Mutating a minibinder against glycine cleavage system H protein

The target was the glycine cleavage system H protein from Eubacteriales.

Target sequence: MKIGEWDFPEELLYDDHHQWLKREDETVTVGLTDYGQYTRGDILYLSLPEAGAQVKAGEAVGSLETGKWVGRFYAPQTGEICAVNAEVLANTRLINQDPYGQGWLFKMKTHLFEGQLLMSVEQLKVWLDRELEREKACDV

Starting binder sequence: GRLERFFEVAYEALKRSPERAEEIVRRFLRLAVERGLSDDFRVQKAKRKLLEALRKGASAEELAELMEKIIEVASRVSDEADEVVEEFIRQQ

Folding the sequences together gives this model.
């Protein structure tokens, strides 16, 4: 589905940190959305979590830097980090060029799929429209 | 107050070493990440304005004002701002 100029696969789930989730059984793959990578810019530095780490939903698990953005990315679910994408460490541009494919950030195992702020693409459209209005109105 | 002291320290560091402005600004932002300063959308907008000003070659005063703005906005939404201020001042 296209929201504005950005693509959002209909089969994915989305959080309120501009991250996508793909669930396959108890494994969740996480990456930045098309909007998330676009608004952050070209990734220059990336810190990924360690495989084996136990994390809670909403916990910051890594960081990234661009020419115009410095900040964190998050575990969308409680569980264990089971893989990180070594290819994006070697070529951070994959996050920008193929955010839903080769640009994934990490995978985690979760036994309980807790309903943090997870959205379908239809719910994401409503949420993103609201966020864009909120950001435009923000006087900082 | 804390914000005024933070501004003064940031301004003097940037004024003393204008060729190191990007290093100083990015080190401040990394410190904020390390100390868990909020990623609330208002704080993120303030961070983007700082990085944009840096890319445009903004003055030491403008950069220090924008760094102070990040602390001010973050203080409204989280408690971690004091640690970032104290550590930044210590590093200068």
């Amino acid at each position: 589905m296209k929201i504005g100029e950005w693509d959002f696969p209909e089969e994915l789930l989305y959080d309120d940190h501009h991250q996508w989730l793909k669930r396959e059984d108890e494994t969740v793959t996480v990456g930045l959305t098309d909007y998330g990578q676009y608004t952050r810019g070209d990734i220059l530095y990336l810190s990924l979590p360690e495989a084996g780490a136990q994390v809670k939903a909403g916990e910051a698990v890594g960081s990234l830097e661009t020419g115009k953005w410095v900040g964190r990315f998050y575990a969308p679910q409680t569980g264990e980090i089971c893989a990180v994408n070594a290819e994006v460490l070697a070529n951070t541009r994959l996050i920008n060029q193929d955010p839903y494919g080769q640009g994934w950030l990490f995978k985690m195992k979760t036994h309980l799929f807790e309903g943090q702020l997870l959205m379908s693409v239809e719910q994401l459209k409503v949420w993103l429209d609201r966020e864009l209005e909120r950001e435009k109105a923000c006087d900082v | 107050g804390r914000l005024e002291r933070f501004f003064e320290v940031a301004y003097e560091a940037l004024k003393r070493s204008p060729e190191r402005a990007e290093e100083i600004v990015r080190r401040f932002l990394r410190l904020a990440v390390e100390r868990g300063l909020s990623d609330d959308f208002r704080v993120q907008k303030a961070k983007r304005k700082l990085l944009e000003a840096l890319r445009k070659g903004a003055s030491a005063e403008e950069l220090a004002e924008l760094m102070e703005k990040i602390i001010e906005v973050a203080s409204r939404v989280s408690d971690e701002a004091d640690e970032v201020v104290e550590e930044f001042i210590r590093q200068q």

All structures and binding outcomes here come from computation, and none was measured.

In the first mutant, Arg26Tyr + Gln44Tyr + Lys49Arg + Arg55Ser, the binder's predicted hold on the target was far weaker than at the start. The binder's Arg26 had formed a salt bridge with target Glu65, while its Gln44 and Lys49 had hydrogen-bonded to target Trp69 and the Val140 backbone, respectively. Its Arg55 had been peripheral. The mutant could not be placed reliably on the target, so no single swap could be blamed, and the starting design stayed.

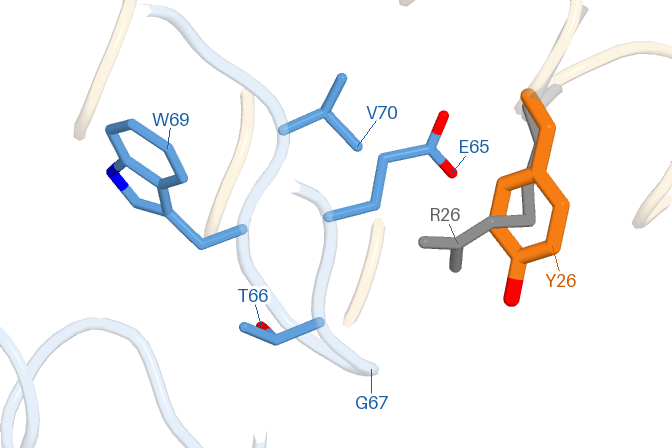
Arg26Tyr laid onto the starting pose near target Glu65 and Thr66, with the old side chain gray, the new one orange and target residues blue. Each close-up shows one of several predicted models, with close polar atoms joined by dashes; some don't hold up in repeat predictions, and the text doesn't count them.

In models of the complex, Lys47Gln bound far more favorably than the starting design. Lys47, in the binder's third helix, had only grazed target Val70. Glutamine hydrogen-bonded to that residue's backbone, and the binder's Gln44 gained a bond to it too. A neutral amide can both donate and accept hydrogen bonds and is cheaper to bury than a charge, which probably suited this stretch of target strand. This became the best design so far.

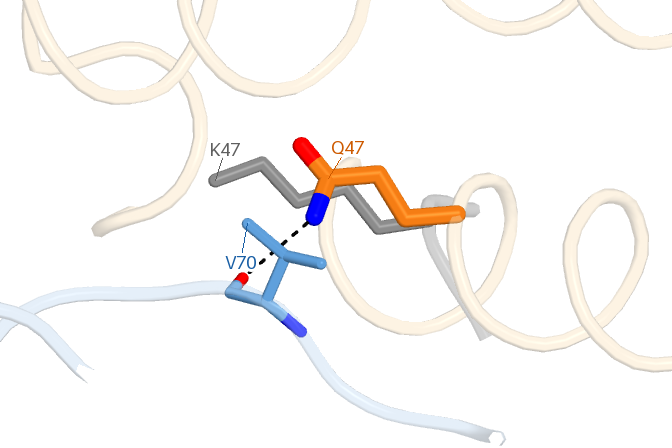
Lys47Gln beside target Val70.

Adding Leu51Phe was expected to make binding no different. Leu51, further along the third helix, lay against target Gly67, Lys68 and Trp69. The larger ring kept those contacts and reached target Val70, which the binder's Gln47 now leaned on as well. There was evidently room for an aromatic group, but the extra contact brought no clear gain, and the swap was not kept.

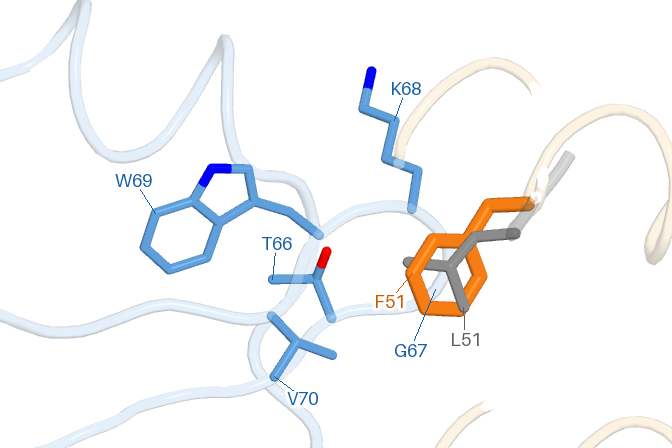
Leu51Phe by the target segment from Thr66 to Val70.

Relative to the best design so far, Gly36Asp + Asp39Trp + Gln47Trp + Lys69Thr was predicted to strongly disfavor complex formation. In the binder's loop, Gly36 had skimmed target Arg72, and Asp39 had paired with that arginine and hydrogen-bonded to target Tyr74. Lys69, in the binder's fourth helix, had rested on target Val140. No dependable complex emerged. Replacing the polar partners at binder positions 39 and 47 with bulky indoles was a plausible cause, though untested alone.

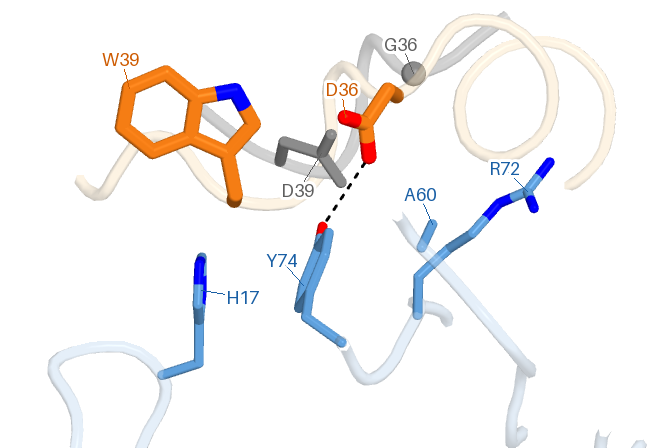
Asp39Trp and Gly36Asp near target His17, Arg72 and Tyr74.

Phe41Val + Arg42Glu + Gln44Arg was predicted to leave the binder much less able to bind. All lay early in its third helix. Valine gave up the phenylalanine's contacts with target Arg134 and Cys138 for one with Glu135, and glutamate kept target Cys138 but lost Val140. The new arginine formed a salt bridge with target Glu135, but lacked the glutamine's hydrogen bonds to Trp69 and the Val70 backbone. The added ion pair apparently did not make up for the other changes, and the mutant was dropped.

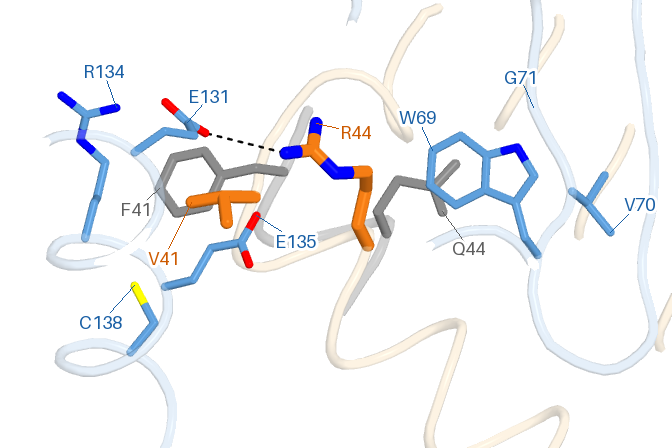
Gln44Arg and Phe41Val with target Trp69, Val70, Arg134, Glu135 and Cys138.

With Leu29Val + Val33Trp + Arg42Ile + Leu51Asp, the computed hold on the target was far weaker. Leu29 and Val33, in the binder's second helix, had covered the target strand from Val70 to Arg72. Its Arg42 had lain against target Cys138 and Val140, and its Leu51 against the Trp69 loop. The binding mode became uncertain. Crowding the strand with tryptophan or putting a charge on the loop could each have hurt, and none of the swaps was kept.

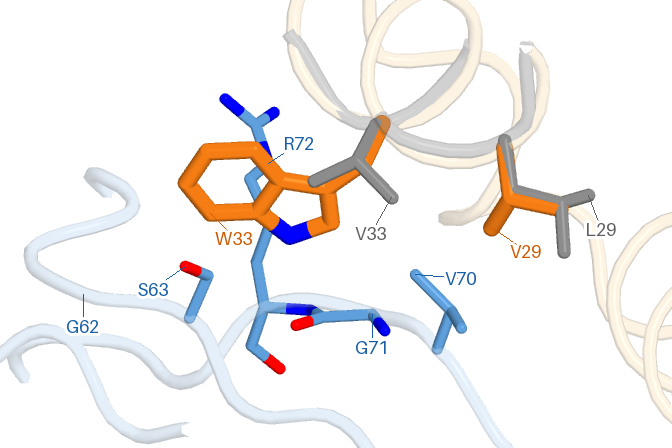
Val33Trp and Leu29Val laid onto the earlier pose, beside target Val70, Gly71 and Arg72.

In the modelled complex, Arg26Leu bound about as favorably as the best design so far. This second-helix swap removed the salt bridge to target Glu65 and the hydrogen bond to the Thr66 backbone, leaving only a glancing contact with Val70. Elsewhere, the binder's Arg48 gained a salt bridge with target Glu135. Either that compensated or the original bonds were worth little, as is common for solvent-exposed pairs. Arginine stayed.

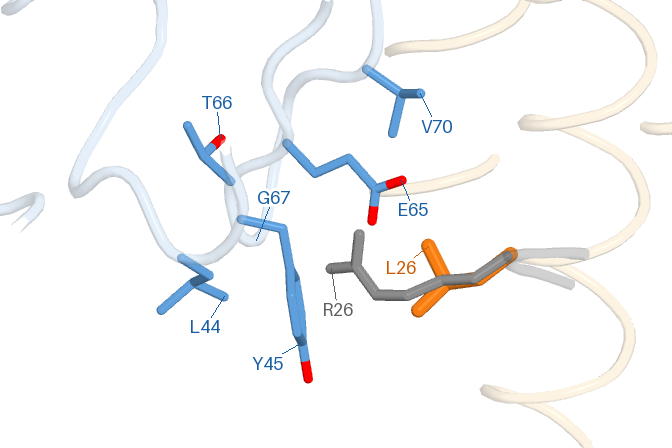
Arg26Leu near target Glu65, Thr66 and Val70.

Introducing Lys49Gln was likewise expected to make little difference to binding. The third-helix lysine had lain along target Val140, the last residue of the chain, and hydrogen-bonded to its backbone. The shorter, neutral glutamine hardly reached it. A bond to a potentially mobile chain end may simply have contributed little. The swap was not carried forward.

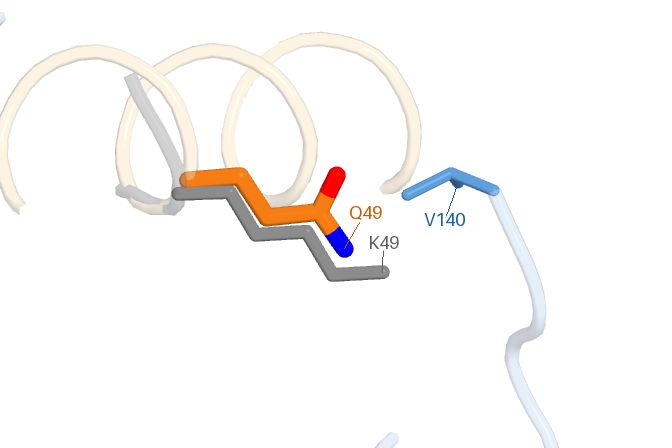
Lys49Gln beside target Val140.

Arg26Met + Leu29Tyr + Phe41Ile + Lys49Trp appeared in the calculations to strongly disfavor the complex, and no trustworthy placement was found. The swaps altered the binder's contacts with target Glu65, Val70, the Arg134 helix and Val140 together. Since binder positions 26 and 49 had each tolerated losing their polar bonds, suspicion fell more on positions 29 and 41, or on the bulk of the tryptophan. The best design so far was unchanged.

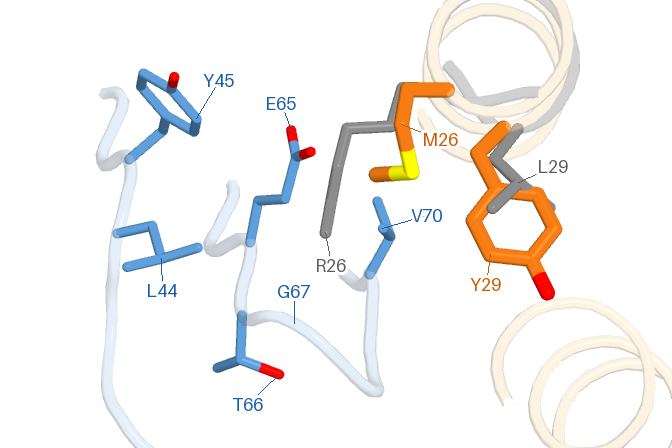
Arg26Met and Leu29Tyr near target Glu65, Thr66 and Val70.

Arg26Lys + Asp39Tyr + Phe41Thr + Lys69Pro was also predicted to leave the binder far less able to bind, with no reliable pose to inspect. Lysine preserved the charge facing target Glu65, but tyrosine removed the acid paired with target Arg72, and threonine shrank the contact surface offered to target Arg134 and Cys138. Proline, which lacks a backbone NH, may also have disrupted the binder's fourth helix. The mutant was discarded.

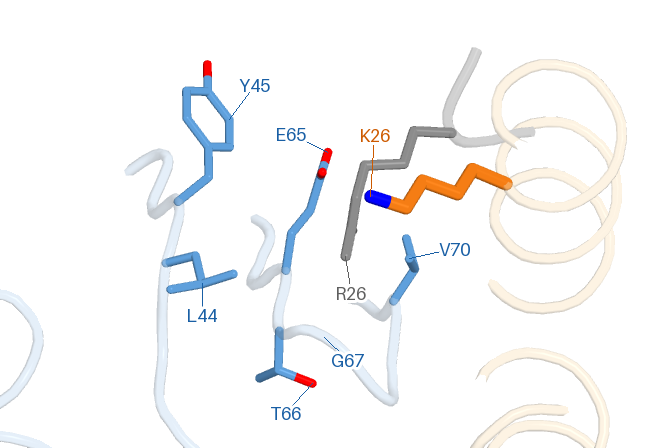
Arg26Lys near target Glu65 and Thr66.

With Leu29Tyr alone, the binder's modelled grip was far weaker. The binder's leucine had sat on target Val70. Tyrosine kept that contact and added both packing and a hydrogen bond with target Glu65, while the binder's Arg26 lost its bond to the Thr66 backbone. That loss had been tolerated in Arg26Leu, so the contacts did not readily explain the drop. Perhaps the ring was too large or too polar for the site. The swap was rejected, and it might have sufficed to spoil the earlier mutant containing it.

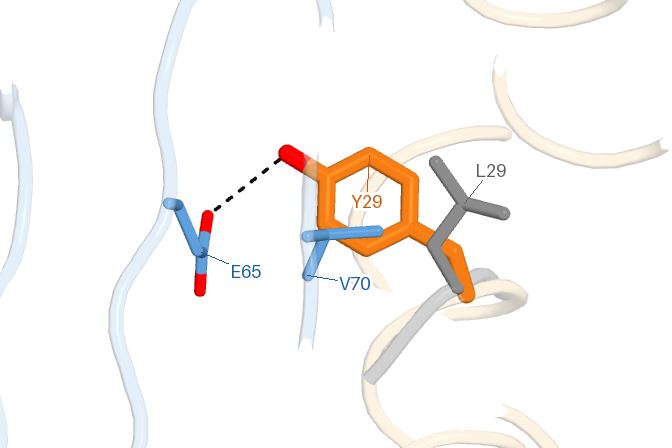
Leu29Tyr beside target Glu65 and Val70.

In the predicted complex, Glu34Arg + Gly36Val + Gln44Glu + Lys45Glu bound less favorably than the best design so far. Binder positions 34 and 36 had little contact before or after. Glutamate at binder position 44 gained a salt bridge with target Arg40 and kept Trp69, but lost the bond to the Val70 backbone. At position 45, it could not replace lysine's hydrogen bonds to the backbone of target Glu135 and Cys138, presumably because a carboxylate cannot donate to carbonyls. The binder's Asp39 also traded its bonds to target Arg72 and Tyr74 for one to His17. These swaps were left behind.

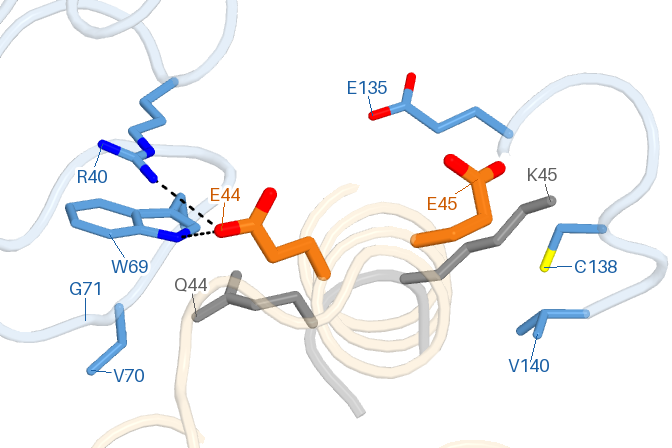
Gln44Glu and Lys45Glu with target Arg40, Trp69, Glu135, Cys138 and Val140.

Adding Leu29Ala + Asp39Leu + Arg48Leu + Val73Pro was expected to make binding far weaker. Alanine cut back the side chain covering target Val70. The leucines removed the binder's acid facing target Arg72 and its hydrogen bond to the target Thr39 backbone, though the Arg48 swap also removed a positive charge near target Lys68. Proline entered the fourth helix where valine had touched target Val140. The complex was too uncertain to separate these effects, and nothing was retained.

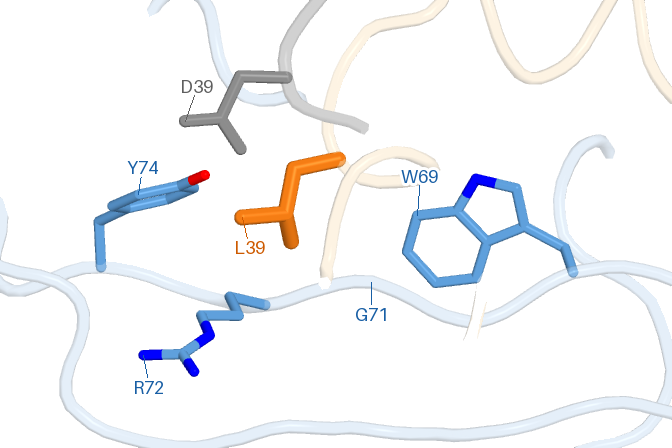
Asp39Leu near target Arg72 and Tyr74.

Val33Ala + Glu34Ala + Leu51Phe was computed to favor complex formation over the best design so far. Both alanines, at the end of the binder's second helix, hydrogen-bonded through their backbones to target Arg72, and Phe51 again extended to target Val70. The binder's Ser38 gained a bond to the Val70 backbone and its Gln47 settled against Trp69, although its Asp39 lost the Arg72 salt bridge and its Gln44 lost its hydrogen bonds. Because Leu51Phe alone had been neutral, the alanines probably mattered, alone or with the ring, perhaps by allowing a closer approach. This became the best design so far.

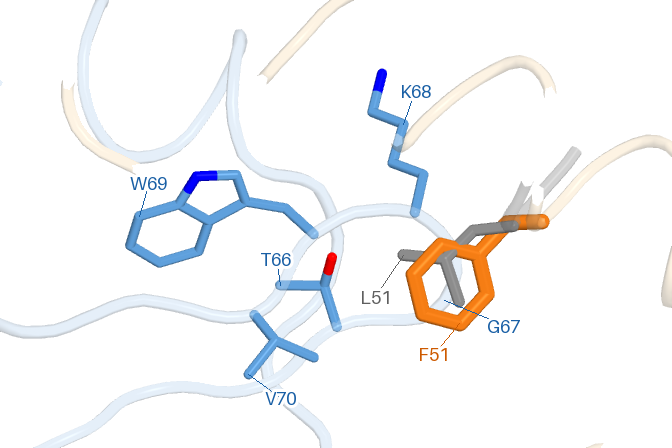
Leu51Phe by target Gly67, Lys68, Trp69 and Val70.

Ala32Ile + Phe41Val + Arg42Lys + Gln44Met was predicted to leave the binder better able to bind. Its Ile32 made no lasting target contact. Its Val41 touched target Arg134 and Glu135, and its Lys42 remained against Cys138, still near the like charge of Arg134. Where glutamine had touched only target Trp69, the flexible, nonpolar methionine also reached Thr39 and Arg40. In the binder's loop, Asp39 left target Tyr74 for His17 and Arg40, and Asp40 paired with target Arg134. Phe41Val had also appeared in a much poorer mutant, so context evidently mattered. All were carried forward, with none individually credited.

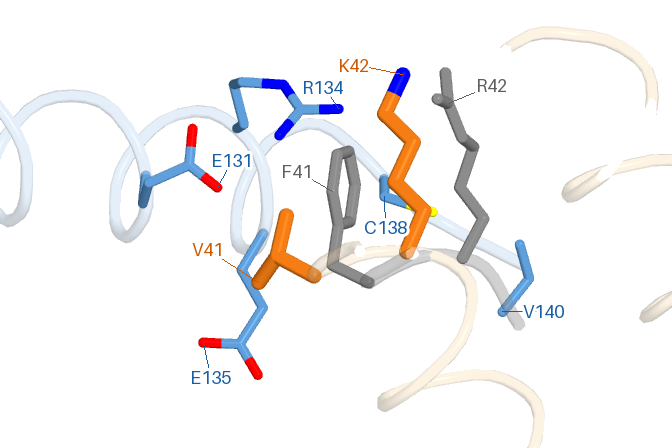
Phe41Val and Arg42Lys near target Arg134, Glu135 and Cys138.

With Val73Leu, the predicted hold was essentially unchanged. The fourth-helix valine had by now only brushed target Val140, whereas the longer leucine reached Cys138. The binder's Lys45 gained contact with target Glu135, but its Lys49 lost the bond to Val140. This looked like an even trade at the edge of the interface, and valine stayed.

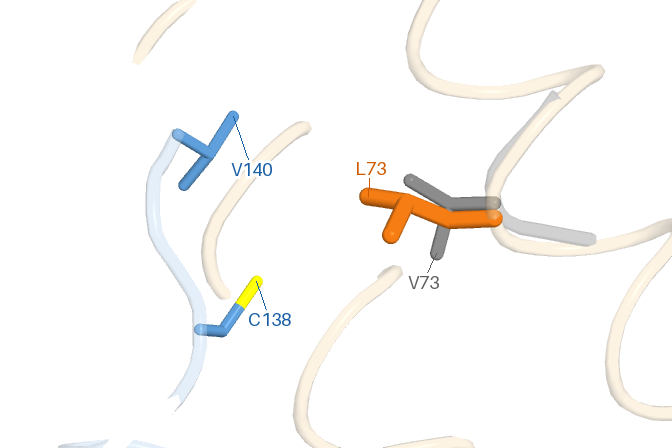
Val73Leu beside target Cys138 and Val140.

In the modelled complex, Phe51Asp bound far less favorably than the best design so far. The binder's ring had spanned target Gly67 through Val70, but aspartate touched only Lys68. The binder's Gln47 also lost its contact with target Trp69 and its bond to the Val70 backbone, while its Arg26 gained a bond to the Gly67 backbone. Since leucine and phenylalanine had performed alike, this position seemed to need nonpolar bulk, even with a target lysine nearby. Phenylalanine was kept.

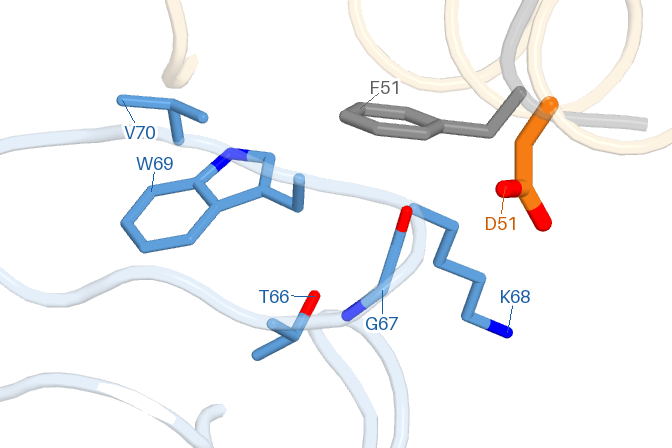
Phe51Asp by the target segment from Thr66 to Val70.

The best design overall carried Ala32Ile + Val33Ala + Glu34Ala + Phe41Val + Arg42Lys + Gln44Met + Lys47Gln + Leu51Phe. It had a confidently modelled interface and was predicted to bind far better than the start.

Final binder sequence: GRLERFFEVAYEALKRSPERAEEIVRRFLRLIAARGLSDDVKVMKAQRKLFEALRKGASAEELAELMEKIIEVASRVSDEADEVVEEFIRQQ

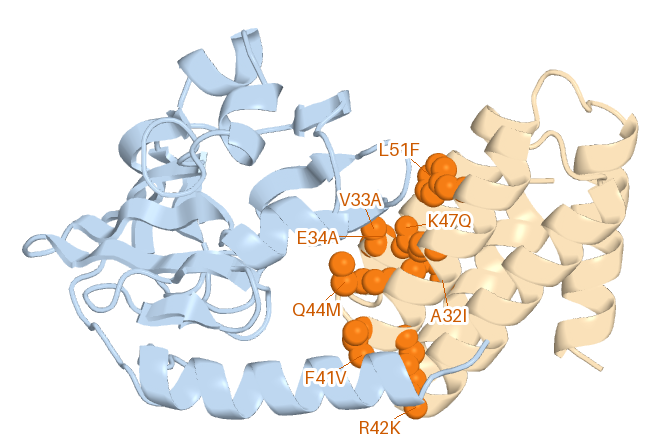
The final complex, with the target pale blue, the binder pale orange and side chains that differ from the start as orange spheres.

The predictions favored a binder built around the target segment from Gly67 to Val70. The clearest preferences were for glutamine over lysine at binder position 47, bonding to the Val70 backbone, a sizeable nonpolar side chain at 51, and leucine over tyrosine at 29. With support only from combined swaps, they also favored small residues at binder positions 33 and 34, methionine at 44 against target Trp69, a loop aspartate at 39, and lysine at 45 facing the target's terminal backbone. Binder positions 26, 49 and 73 tolerated the single swaps tried. The changes to avoid were an acid at 51, tyrosine at 29 and, less certainly, prolines in the fourth helix. An added salt bridge or hydrogen bond did not by itself ensure better predicted binding.